Biochemist: The target is phosphoribosylglycinamide formyltransferase from the Terrabacteria group, possibly just one domain of it.

Target sequence: MFIMNIRNEINSIVSKKGQTFKKVCEIISEKTNNPTFNSNNLSSKISRKTITIRDVELILKELGYRIEFVEDK

Starting minibinder: SERRMAIIITQERSGDRLVEEFIRRGDRVRVRVTFEAGGRRRTLERSAPLSDADRLAAEVVRAAREVGRDPAFRDLAPVAPLIANLLDEFFQ

Structure prediction before any mutation:
């Protein structure tokens, strides 16, 4: 199921980095001054298919990935 | 002319490097993942129509698992499987 795949992949990546999904969301919430960025809300976004690339970008940056968005010229 | 949009994701740790490229041209997306570790380099590449993102995700998961069987690359954590599952939300 699509929703299960996204959730499983996020959990796998977070776990491989020695973190928990809840803690990662808490750190992002504090850094961005955005209390709505919490594990419950992100899980709801995954279930409703409203999670954005910007949400994912914040998670991946906290886990040590660098992300670039490029438009060809 | 056809515009190209790309997402490039990089991870570096302990001299190892992982580069993941998602390249959209029109209605198609190509995923290229390059692993560099232990003096070795491995590249996987898959493509599909954007409308077929679930199949692309499955192919990327399988290909990344195969590369990860090499102990040199085992500790690299590609996020391509996650991103491929989300292409409909990200490029549309």
């Amino acid at each position: 199921m699509f929703i299960m795949n996204i959730r499983n992949e996020i959990n796998s990546i977070v776990s491989k980095k020695g973190q928990t999904f809840k803690k990662v969301c808490e750190i992002i919430s504090e850094k961005t001054n955005n209390p709505t960025f919490n594990s419950n809300n992100l899980s709801s976004k995954i279930s409703r298919k409203t999670i954005t690339i910007r949400d994912v970008e914040l998670i991946l940056k906290e886990l040590g990935y660098r992300i670039e968005f490029v438009e060809d010229k | 002319s056809e515009r190209r949009m790309a997402i490039i994701i990089t991870q570096e740790r302990s001299g190892d490097r992982l580069v993941e490229e998602f390249i959209r041209r029109g209605d198609r997306v190509r995923v290229r993942v390059t692993f560099e570790a232990g003096g070795r380099r491995r590249t996987l590449e898959r493509s599909a129509p954007l409308s077929d993102a679930d199949r692309l995700a499955a192919e990327v998961v399988r290909a990344a698992r195969e590369v990860g069987r090499d102990p040199a690359f085992r500790d690299l954590a590609p996020v391509a499987p996650l991103i491929a599952n989300l292409l409909d939300e990200f490029f549309q």

Structural biologist: Every structure and binding outcome here comes from computation, not measurement.

Biochemist: The first candidate mutates the binder with T10V and L82M. Strand residue T10 makes a backbone hydrogen bond with target R66, and helical L82 sits against target I6, E9, I10, I13 and V56.

Structural biologist: Computed binding hardly changes, so the starting design remains the parent. V10 keeps the bond and leans on R66, while M82 trades I6 for target L60, probably one hydrophobic fit for another.

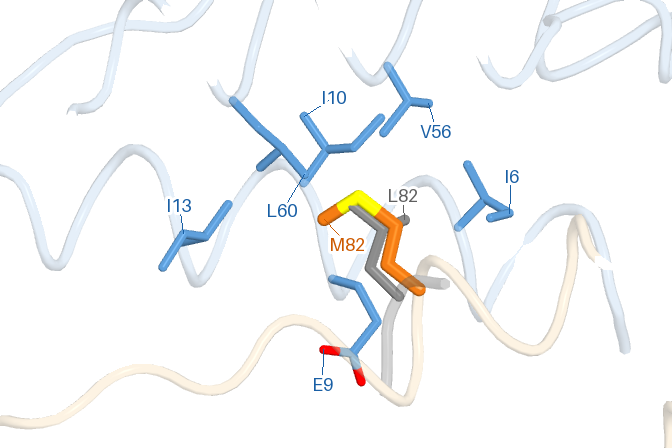
L82M, with the old side chain in gray, the new in orange, and target I6, E9, I10, I13, V56 and L60 in blue. Only one of the repeated predictions is pictured each time, with dashes for its possible hydrogen bonds; the description keeps to bonds found in a majority of the models.

Biochemist: What about I8N, I9D, L86I and F90Q? In the strand, I8 pairs with target E68's backbone and I9 rests on target Y65 and I67. In the second helix, L86 meets target I6 and V56, and F90 target I53.

Structural biologist: This candidate is predicted to bind far more weakly, with no reliable docking arrangement. Losing so much hydrophobic surface may be responsible, but I can't single out a mutation.

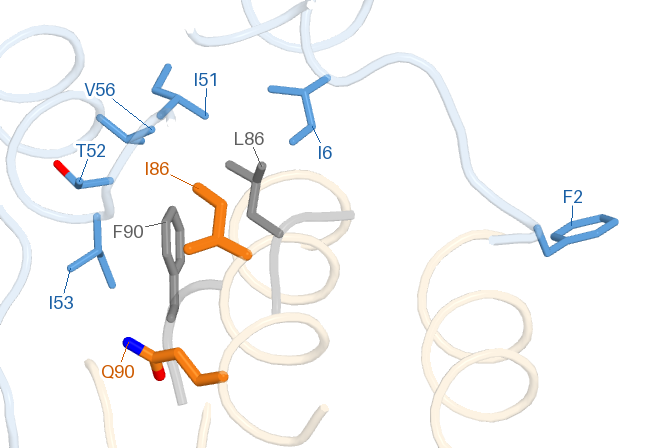
L86I and F90Q near target I6, I53 and V56.

Biochemist: And I9K alone, at that contact with target Y65 and I67?

Structural biologist: Computed binding drops sharply, and again no convincing complex forms. Burying a charge against those aromatic and aliphatic side chains is probably costly.

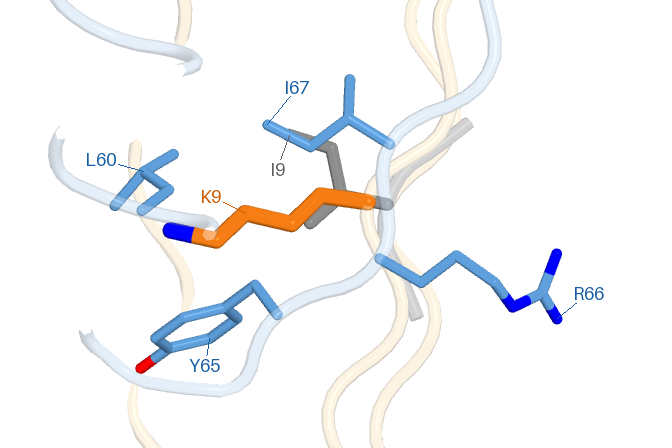
I9K laid onto the parent's pose, beside target Y65 and I67.

Biochemist: Next are L76I and V79D, in the second helix. L76 grazes target K16, and V79 nestles against target I13, L60 and Y65.

Structural biologist: The pair is predicted to bind more weakly. I76 has no lasting contact, and D79 forms a salt bridge with K16, which apparently can't replace valine's hydrophobic packing. Binder L82 also loses some of its packing.

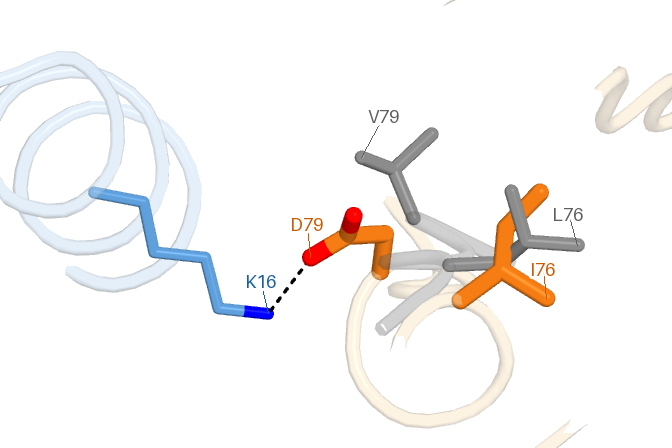
V79D and L76I near target K16, with the parent laid onto the new pose.

Biochemist: How about N85A and F90L, in the same helix? N85 brushes target F2, N5 and I6, while F90 lies on target I53.

Structural biologist: Predicted binding is about level, so neither is kept. A85 settles against I6 and L90 still covers I53, suggesting that this contact needn't be aromatic.

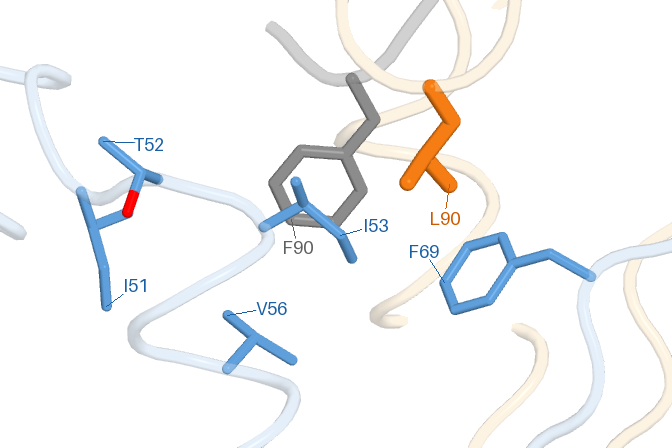
F90L with target I53 and nearby I51, T52, V56 and F69.

Biochemist: Binder R74 has a backbone hydrogen bond to target K16. What does R74N do?

Structural biologist: Computed binding goes down. N74 hydrogen-bonds to target K17 and touches target Y65, but the binder shifts, taking its A77 off K16 and its V79 off target L60. The new contacts seem not to repay those losses.

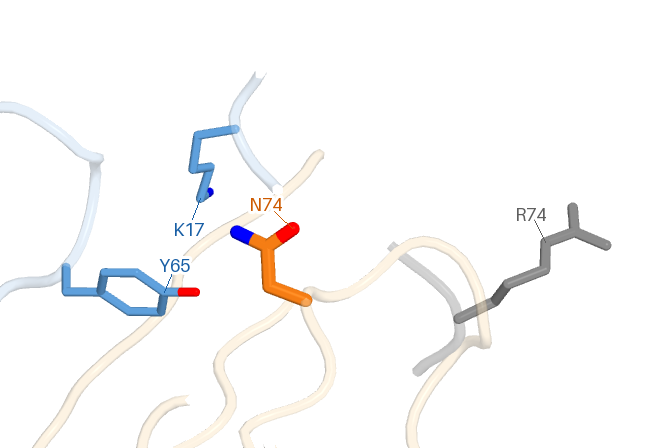
R74N by target K17 and Y65, with the parent laid onto the new pose.

Biochemist: Suppose we combine I8R, I9H, R74Q and L76Y. The old strand residues contact target E68, Y65 and I67, and the helical pair target K16.

Structural biologist: Much weaker binding is predicted, with no dependable pose. Another polar replacement for binder I9 is a plausible cause, though the other mutations may contribute.

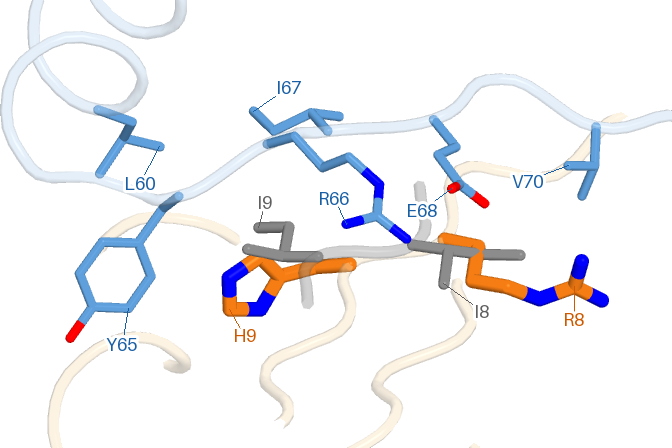
I8R and I9H opposite target Y65, I67, E68 and V70.

Biochemist: What about P78R? That proline, in the second helix, only skims target I13.

Structural biologist: It is predicted to bind more tightly and becomes the parent. R78 hydrogen-bonds to target S12 and lies along target K16, despite their like charges. Its reach probably helps, and binder E12 also gains a backbone bond with target G64.

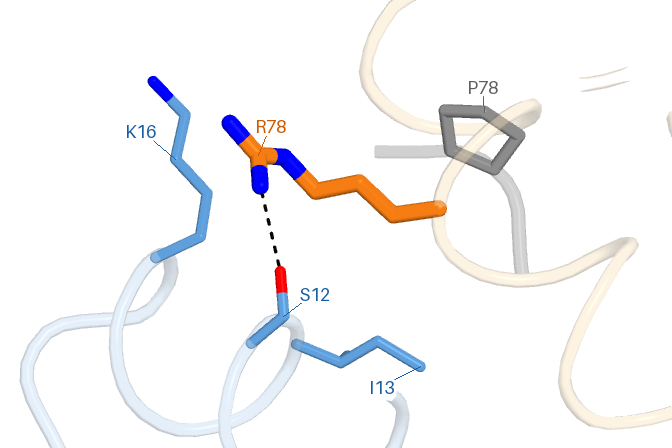
P78R alongside target S12, I13 and K16.

Biochemist: Now A6M and E12L. Strand residue A6 pairs with target V70's backbone. E12, in a loop, has that G64 bond and rests against target G64, Y65 and R66.

Structural biologist: Computed binding falls steeply, leaving no trustworthy pose. Either side chain could in principle keep the backbone bonds, so the contacts don't explain it.

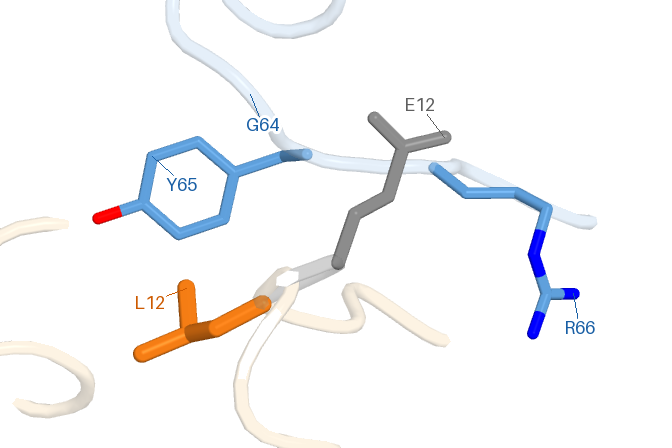
E12L laid onto the parent's pose, by target G64, Y65 and R66.

Biochemist: Take I9S, R65N, L82I and E89I. I9 sits on target Y65 and I67, and L82 on the patch around target I10. R65, in the first helix, forms a salt bridge with target E9. E89, in the second, touches target T52 and I53 and hydrogen-bonds to I53's backbone.

Structural biologist: The prediction is weaker binding. S9 scarcely reaches the target, N65 loses the bridge, I82 leaves target I6 and V56, and I89 retains only packing on I53. Any of these losses could matter.

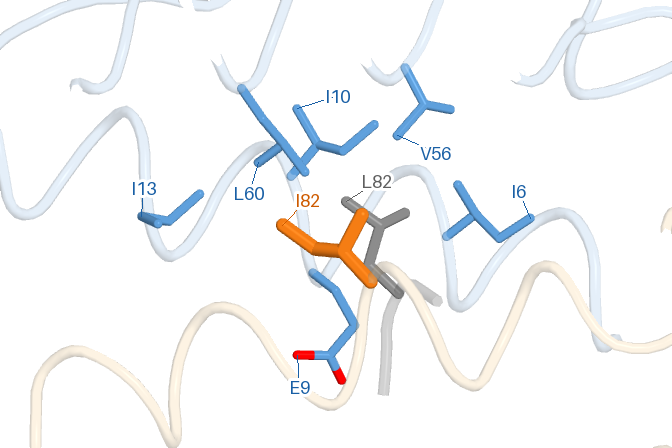
L82I among target I6, E9, I10, I13, V56 and L60.

Biochemist: And A57R, at a first-helix position with no persistent target contact?

Structural biologist: Computed binding is essentially unchanged, and the parent stays. Arginine finds no steady partner either, which likely explains it.

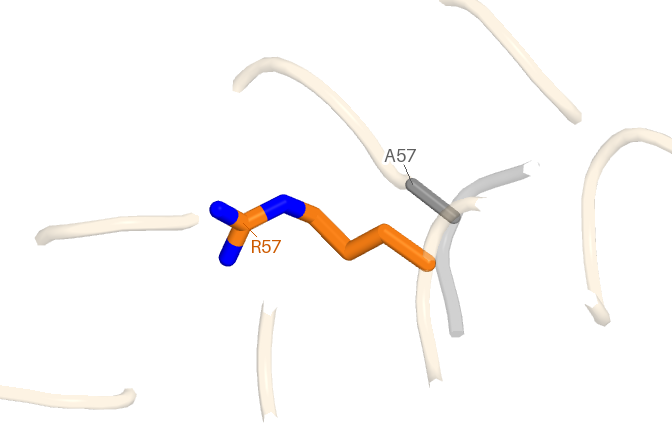
A57R, with no target residue close enough to show.

Biochemist: Consider Q11D, A58E, P81K and N85A. Strand residue Q11 rests on target Y65, and first-helix A58 has no steady contact. P81 touches target E9, and N85 now meets target I6.

Structural biologist: Computed binding goes up, and all four enter the parent. D11 keeps Y65 and forms a salt bridge with target K17, while K81 forms one with E9 and touches target M4. E58 reaches target M1 and F2, and A85 stays on I6. Binder E12 also gains a bridge to target R66. Better charge matching may help, but no mutation is isolated.

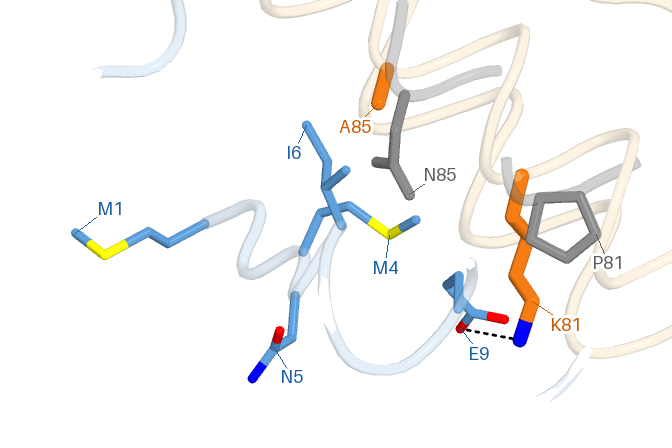
N85A and P81K near target M4, I6 and E9.

Biochemist: What if E12H and E58I replace the residues touching target G64 and R66, and target M1 and F2, respectively?

Structural biologist: Predicted binding holds about steady, so the parent stands. H12 loses the R66 bridge but keeps the G64 backbone bond, and I58 moves to target I3. That bridge seems dispensable.

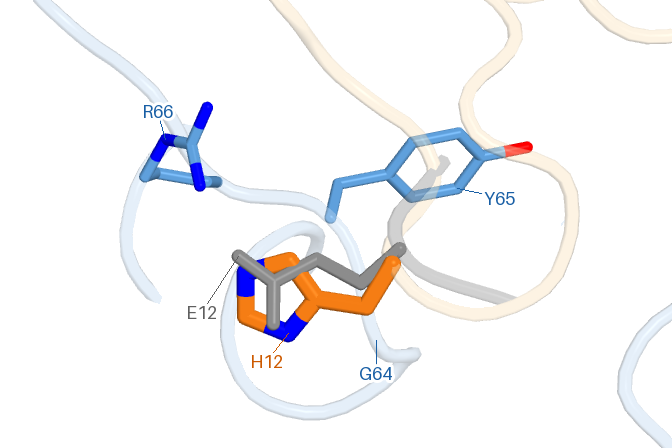
E12H beside target G64, Y65 and R66.

Biochemist: Then A6L and K81E? A6 has its backbone bond with target V70, and K81 its contacts with target M4 and E9.

Structural biologist: There is little change in computed binding, and neither carries forward. L6 adds packing on V70, while E81 lies against E9 despite the matching charge. Either the effects cancel or lysine's bridge contributes little.

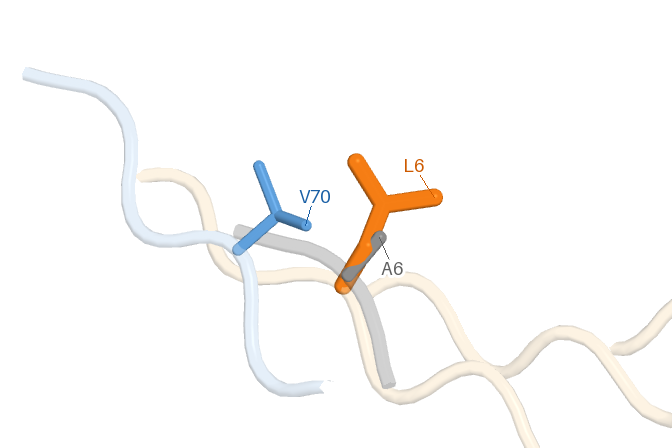
A6L next to target V70.

Biochemist: What does E58A do by itself to the contact with target M1 and F2?

Structural biologist: It is predicted to bind about as well, so E58 stays. Alanine barely reaches either residue, suggesting that A58E contributed little to the earlier gain.

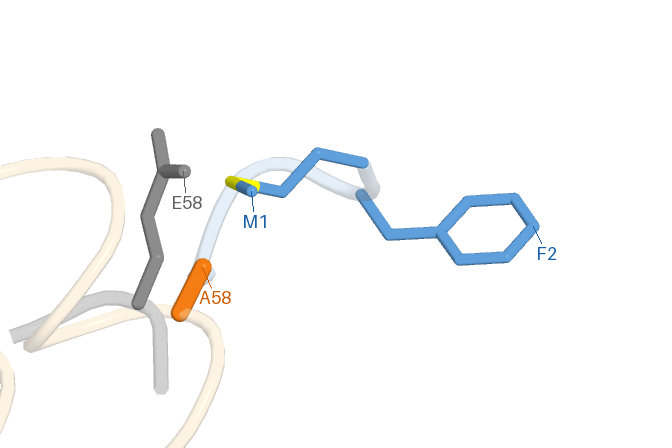
E58A near target M1 and F2.

Biochemist: How about K81I with L82I? K81 contacts target M4 and E9, and in this parent L82 rests on target I10 and V56.

Structural biologist: Tighter binding is predicted, and both are kept. I81 lies against E9 without a salt bridge, I82 covers target I6, E9, I10 and V56, and binder L86 gains target I51. The helix probably fits more snugly. L82I also appeared in a weaker candidate, so its benefit may depend on its neighbors.

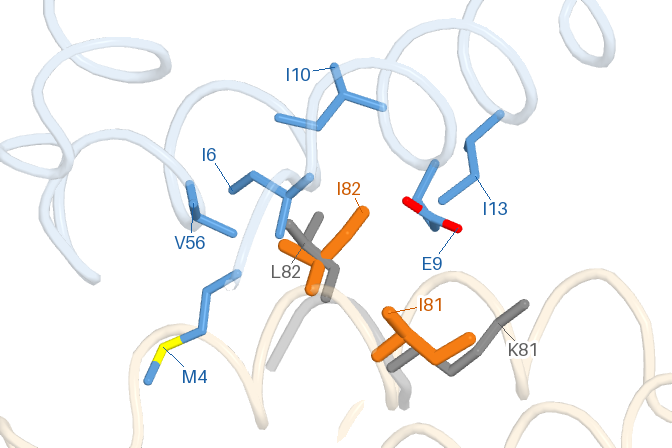
L82I and K81I facing target M4, I6, E9, I10 and V56.

Biochemist: Which design comes out best overall?

Structural biologist: That one, carrying Q11D, A58E, P78R, P81I, L82I and N85A. It is predicted to bind far more tightly than the start, with a confidently modelled interface.

Final sequence: SERRMAIIITDERSGDRLVEEFIRRGDRVRVRVTFEAGGRRRTLERSAPLSDADRLAEEVVRAAREVGRDPAFRDLARVAIIIAALLDEFFQ

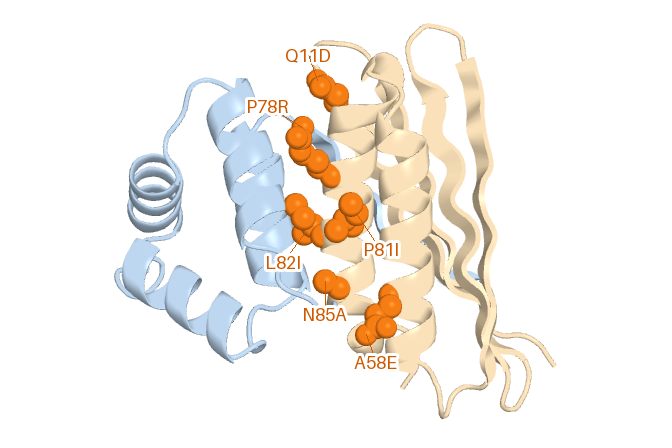
The final complex, with the target pale blue, the binder pale orange and side chains that differ from the start as orange spheres.

Biochemist: So what does this target want from a binder?

Structural biologist: The predictions favor a strand whose positions 4, 6, 8, 10 and 12 pair with the target's backbone from D72 to G64. Hydrophobic side chains at binder positions 7 and 9 cover target F69, Y65 and I67, and every polar replacement at 9 accompanies weaker computed binding.

Alongside, they favor a helix with hydrophobic residues at 79, 82, 86 and 90, facing target I6, I10, I53, V56 and L60. Arginine at binder 78 is the one gain shown in isolation. Aspartate at 11 near target K17, isoleucine at 81 and alanine at 85 have support only in combination, while 57 and 58 seem tolerant.

The predictions argue against charge at binder 9 and probably 79, asparagine at 74, and A6M together with E12L. On this target, a new salt bridge seems a poor trade for hydrophobic packing.